Substitutions in a nanobody directed at 7,8-dihydroneopterin aldolase

The target is 7,8-dihydroneopterin aldolase, an enzyme of folate biosynthesis. Its site is a largely helical surface, together with adjoining loops and the C-terminal strand.

Target sequence: MSDTVLIKDLLIRGIIGIHDWEREKKQDILINVQMEADLQPAGQSDDFNDAVDYRAVAKAIISLVETSEFFLVEKMAEEIAAICLQNPKVDVARVRVEKPGAVRFSRSVGVEVERRRG

Starting nanobody (VHH) sequence: QVQLQESGGGLVQAGGSLRLSCAASGRTSSIFSMGWFRQAPGTEREFVAAIIVKVDVTYYADSVKGRFTISIDKAKNTVYLQMNSLKPEDTAVYYCAAYRITRSGGEYQYWGQGTQVTVSS

Folding the sequences together gives this model.
Amino acid sequence: MSDTVLIKDLLIRGIIGIHDWEREKKQDILINVQMEADLQPAGQSDDFNDAVDYRAVAKAIISLVETSEFFLVEKMAEEIAAICLQNPKVDVARVRVEKPGAVRFSRSVGVEVERRRG
Amino acid sequence: QVQLQESGGGLVQAGGSLRLSCAASGRTSSIFSMGWFRQAPGTEREFVAAIIVKVDVTYYADSVKGRFTISIDKAKNTVYLQMNSLKPEDTAVYYCAAYRITRSGGEYQYWGQGTQVTVSS
């Protein structure tokens, strides 16, 4: 069993997609992250220095999404996973990127990727 | 290919400051982040600091937080490590490294030759 750190339902407005209107207007982008890391040191010490700094990770994700103009959710998910794996405590990143309401009759469409420190 | 060249190492008194530089050349567009590692004799190489190039997010080892600052000059493809309040235990060879996204997630694939930092009491 692997311990995980969660960033759940991070909702950011950004540029994503291939259609002309998507290039001109920001849309909602829903991001979910699960990061595998050993959480036992922080749990024993109650010392922030032993924890995964999920605020720093979330801040980097927000900055990437707000300043990027990716065409594909696959590329955005890949970049977000790389952000997660930059944190030396994170061994595996699972990242889901969704476009709520982008397809009629669906709540959202998107991708989910899993990347591990190689 | 990417080449990394460190500079700025040397001898400094405890409590002093030193600034390391790492210039990247070659196919630098593939670099996701750059970082610093260090290794003292008889120890394993340990992480010091890293910066994600596109978004300026930084990470630090616990032992250097508050004392070291990593920064980047994107125009020069050069990353810096400002080391303040240096202690004898900071003595090590400091290596610059570049992280690339790969099929399996990514890794620090490119390394410099290292620069010696010696902190005397």

All structures and binding outcomes are computed predictions, not laboratory measurements. Numbering runs sequentially along each chain, without an antibody scheme, and residues belong to the binder unless marked as the target's. Each variant is compared with the parent sequence, the best design so far. The starting design has no reliably modelled position on the target, so its contacts are unknown.

The first variant carries Y99Q+S104W+Y108S in CDR3. Computationally, it binds less favorably than the parent sequence. Exchanging two aromatic residues for polar ones while adding a tryptophan leaves the placement uncertain, and no contacts explain the decline.

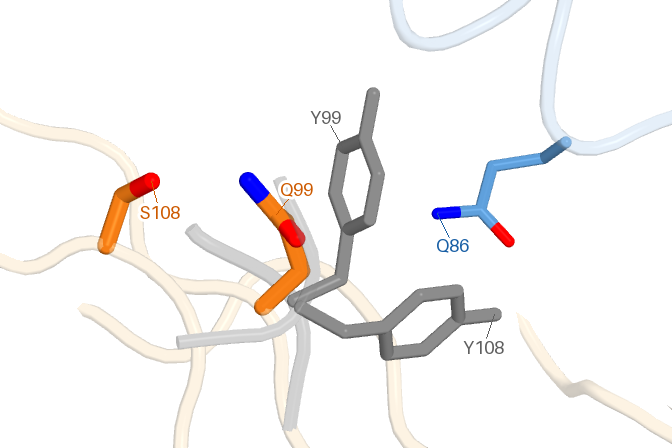
Y99Q and Y108S are shown with target Q86, with old side chains gray, new ones orange and target residues blue. Dashes in these pictures mark polar contacts in a single prediction; the text follows the consensus of the predictions, so the two can differ.

With Y99R+I101L+E107A, also in CDR3, the modelled complex seems about as tightly bound, and the parent sequence is kept. R99 forms a salt bridge with target E79, L101 rests against the hydrophobic target residues L64 and F70, and A107 makes no lasting contact. These pairings are chemically reasonable but bring no clear gain.

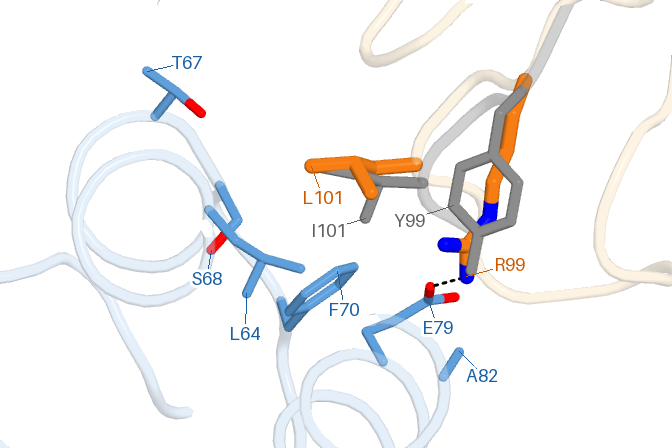
I101L and Y99R are shown with target L64, F70 and E79.

Predicted binding after Y99R alone is weaker. The binder has no settled position, which suggests that the preceding salt bridge depends on I101L, E107A or both.

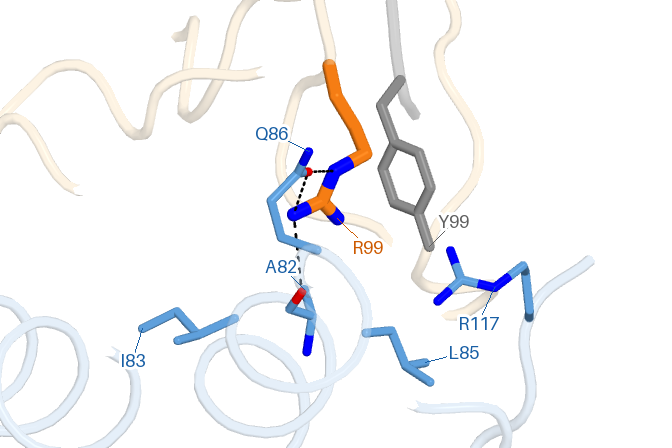
Y99R is shown with target A82, L85 and Q86.

D56E+Y99R+I101L combines two of those substitutions with a longer acidic side chain in CDR2. The predicted advantage goes to the parent sequence. Placement is unresolved, and the difference from Y99R+I101L+E107A could reflect either adding E56 or retaining E107.

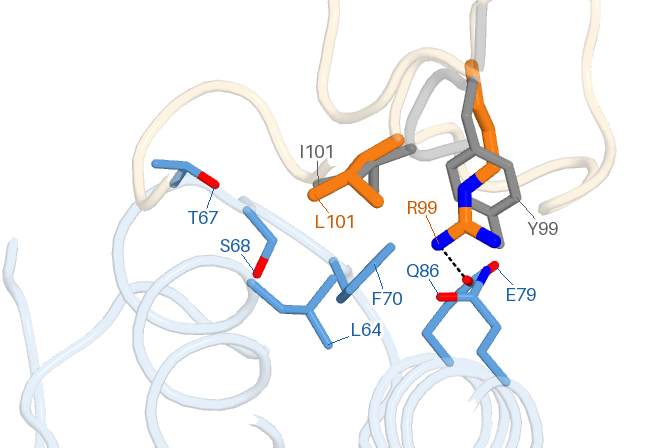
I101L and Y99R are shown with target L64, F70, E79 and Q86.

Computationally, the binder carrying Y99L binds less favorably than the parent sequence. Replacing the ring with a branched aliphatic side chain yields no dependable contacts from which to infer a cause.

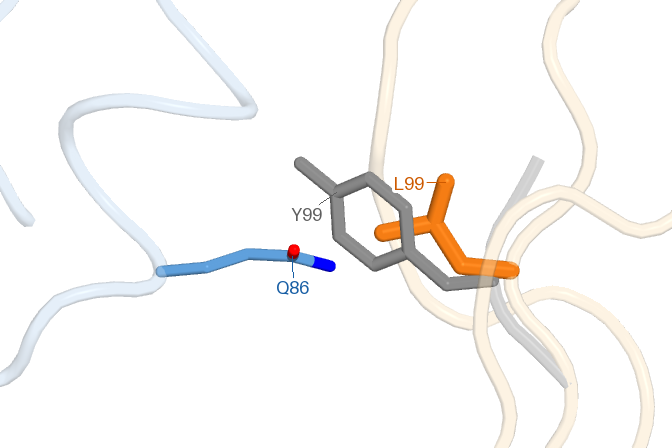
Y99L is shown with target Q86.

F32V+V57L+Y59H shrinks a hydrophobic residue in CDR1, enlarges one in CDR2 and replaces a nearby tyrosine with histidine. The modelled complex seems more loosely bound. Its arrangement remains uncertain, as does the reason.

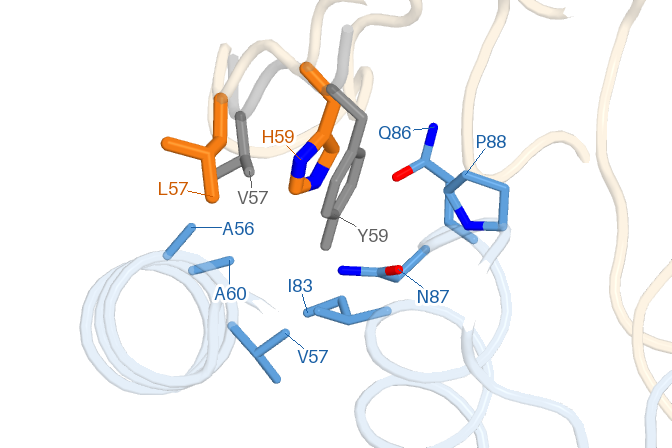
Y59H and V57L are shown with target A56, A60, I83 and Q86.

G105D puts an acidic side chain into CDR3. Predicted binding is much stronger, and the variant becomes the parent sequence. The binder now takes a defined position, with a hydrogen bond between the backbones of D105 and target G118. Because this bond does not use the carboxylate, aspartate may act by restricting the shape of the loop.

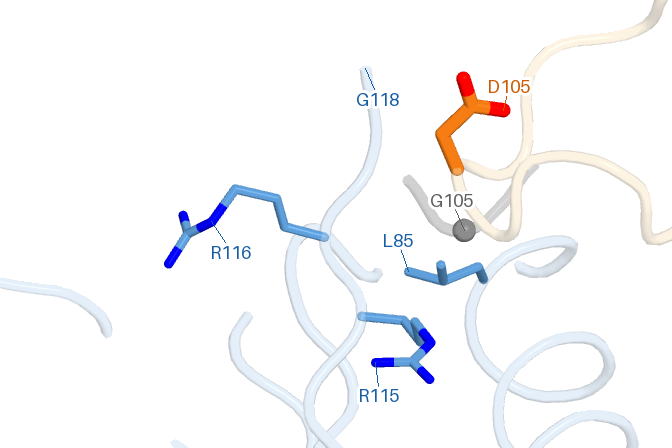
G105D is shown with target L85, R115, R116 and G118.

F32L+I52T+Y59D alters CDR1 and CDR2. F32 lies against target E79, A82, I83 and Q86, and I52 against target I83 and Q86. Y59 hydrogen-bonds to the backbone of target I83 and touches target Q86, N87 and P88. The prediction favors the parent sequence by a wide margin. The defined placement is lost, plausibly because three smaller side chains together cover too little of the helix, although their separate effects are unknown.

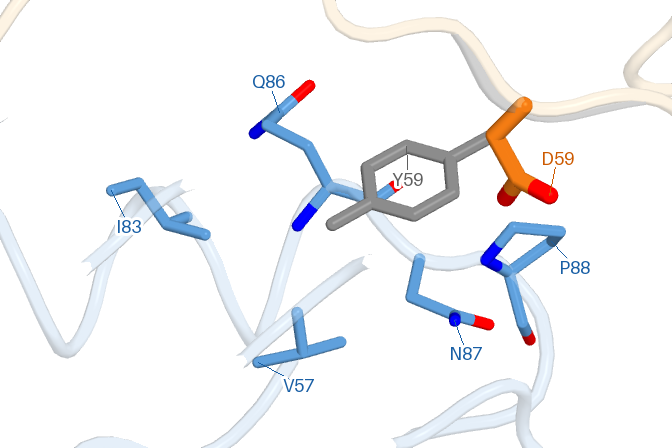
Y59D is shown with target I83, Q86, N87 and P88.

I31T+Y99F+D105G replaces I31 in CDR1, which has no stable contact, Y99, which touches target Q86, and D105, which bonds to target G118. Computationally, this binder compares favorably with the parent sequence and replaces it. F99 packs against target A82, L85 and Q86, T31 remains free, and the restored G105 only grazes target L85, R115 and R116. The binder shifts, bringing Y59 onto target A56 and A60 and D62 onto target F48, while S33 and I52 release target Q86.

Losing the tyrosine hydroxyl may suit the nonpolar patch at target A82 and L85, but no variant isolates that change. Since only I31T+Y99F now distinguishes the design from the start, that pair supports a defined position without D105.

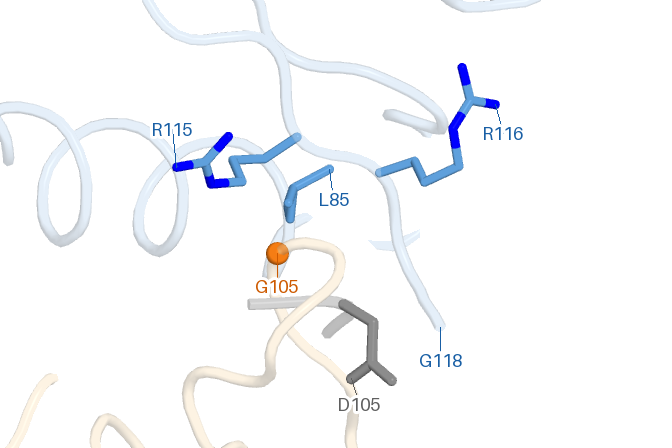
D105G is shown with target L85, R115, R116 and G118.

G105S+E107Y+Y108L changes the lightly engaged G105 along with E107, which rests on target G118, and Y108, which packs against target Q86 and hydrogen-bonds to its side chain and backbone. The modelled complex seems far more loosely bound. No reliable placement remains. Leucine cannot reproduce the tyrosine's hydrogen bonds, which may contribute alongside the other two changes.

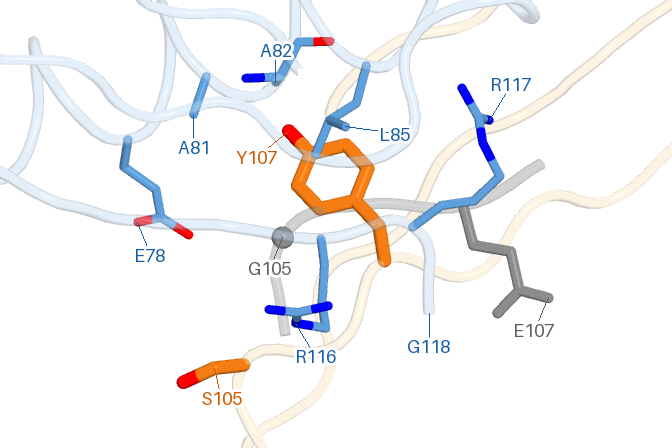
E107Y and G105S are shown with target L85, R116, R117 and G118.

E107G removes the side chain at a position touching target G118. Predicted binding is weaker. G107 makes no persistent contact, K54 keeps touching target E79 but loses their salt bridge, and F47 and I52 leave target P88 and I83, respectively. New contacts, including a hydrogen bond from S33 to target Q86, apparently do not compensate. A more flexible CDR3 may unsettle the wider interface.

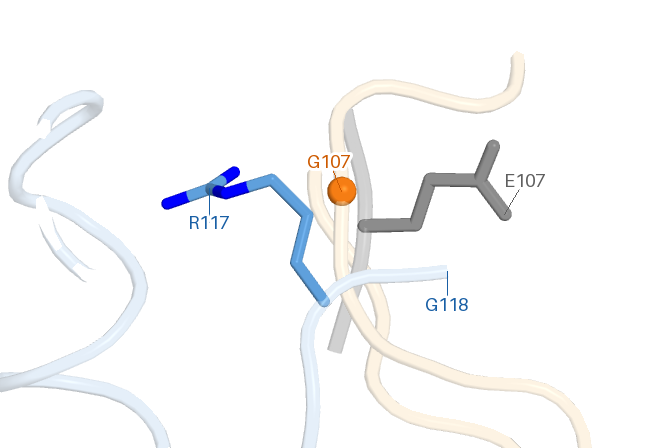
E107G is shown with target R117 and G118.

F32W+F99Y+Y108R changes three aromatic residues that together cover target E79, A82, I83, L85 and Q86. The parent sequence holds a large predicted advantage. The variant cannot be placed with confidence, possibly because this helical surface accommodates the combined extra bulk, hydroxyl and charge poorly.

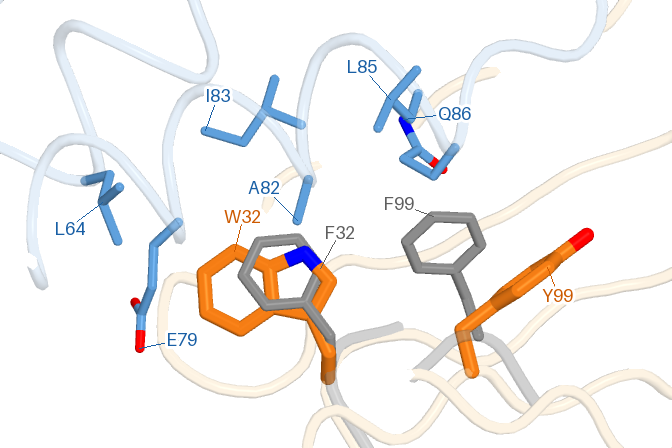
F32W and F99Y are shown with target E79, A82, I83, L85 and Q86.

Y59L replaces a ring that contacts target A56, A60 and Q86. Computationally, the variant binds comparably to the parent sequence, which is retained. L59 touches only target A56. Elsewhere, F32 and S33 gain contacts with target Q86 and T102 with target G118, while Y108 loses its bond to the target Q86 side chain. The ring at 59 therefore appears dispensable here.

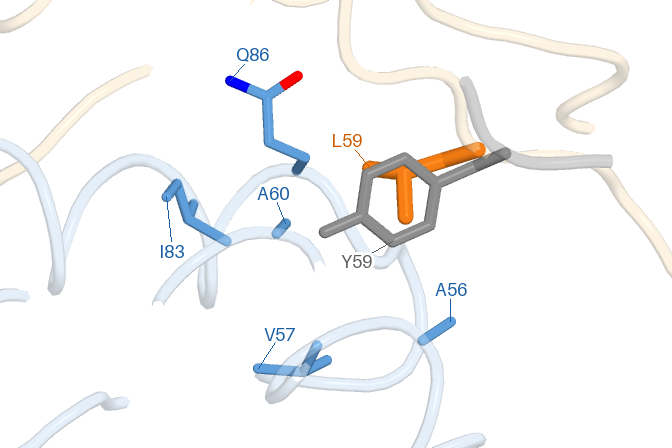
Y59L is shown with target A56, A60 and Q86.

F99T+G105R+G106Q removes the ring on target A82, L85 and Q86 and replaces two glycines, of which G106 bonds to the backbone of target G118. The modelled complex seems much more loosely bound. Its geometry becomes uncertain, perhaps through lost nonpolar packing, crowding beside the target's terminal strand, or both.

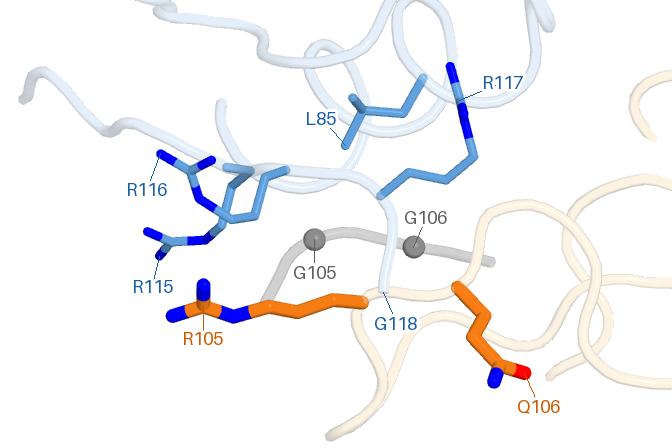
G106Q and G105R are shown with target L85 and R115 through G118.

K54G+F99L+G105W alters the lysine paired with target E79, the ring on the target helix and the glycine beside target R115 and R116. Predicted binding is far weaker. The binder has no dependable position, and the missing charge, the smaller residue at 99 and the bulky tryptophan are all possible causes.

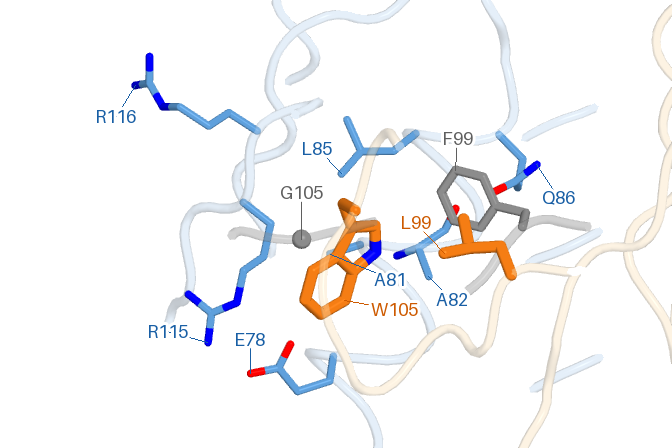
G105W and F99L are shown with target A82, L85, Q86, R115 and R116.

M34I+D56E+Y59D changes two residues without stable contacts, in CDR1 and CDR2, and the tyrosine on target A56, A60 and Q86. The predicted advantage goes to the variant, which is carried forward. I34 and E56 also lack steady partners, and D59 lies near target D53, a normally unfavorable pairing of like charges. S33 and I52 regain target Q86, and S63 gains a backbone hydrogen bond with target N49, while Y108 loses its bond to the target Q86 side chain. The substituted residues' own contacts do not explain the gain, which may come from these wider adjustments.

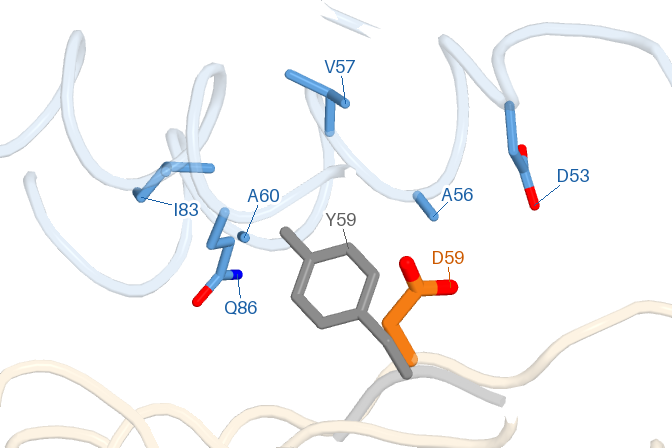
Y59D is shown with target D53, A56, A60 and Q86.

This variant is the best design overall. It differs from the start by I31T+M34I+D56E+Y59D+Y99F, has a confidently modelled interface and is predicted to bind far better.

Final sequence: QVQLQESGGGLVQAGGSLRLSCAASGRTSSTFSIGWFRQAPGTEREFVAAIIVKVEVTDYADSVKGRFTISIDKAKNTVYLQMNSLKPEDTAVYYCAAFRITRSGGEYQYWGQGTQVTVSS

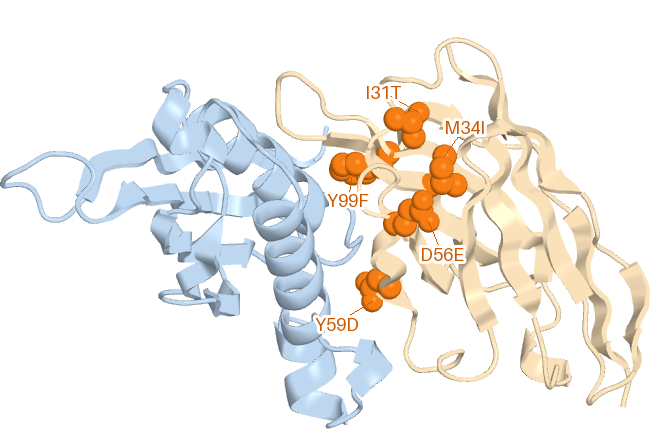
The final complex is shown with the target pale blue, the binder pale orange and side chains that differ from the start as orange spheres.

The predictions favor a binder that covers the target helix from E78 to Q86 with hydrophobic side chains: phenylalanine at 32 and 99, and isoleucine at 52 and 101. Around these, K54 supplies a positive charge for target E79, and S33 and Y108 supply hydrogen bonds to target Q86. CDR3 residues 102 and 104 to 106, all small, hydrogen-bond to the backbone at target R116 and G118, and glutamate is preferred over glycine at 107. At the edges, V55 and V57 meet target L64 and A60, framework F37 and F47 cover target P88, D62 and S63 engage target F48 and N49, and K65 pairs with target D53.

Position 59 can accept leucine or, in a suitable background, aspartate. The predictions disfavor combinations that disturb the rings at 32, 99 or 108, including those that also remove K54 or put large side chains at 105 and 106, although the share of each substitution in those losses is unresolved.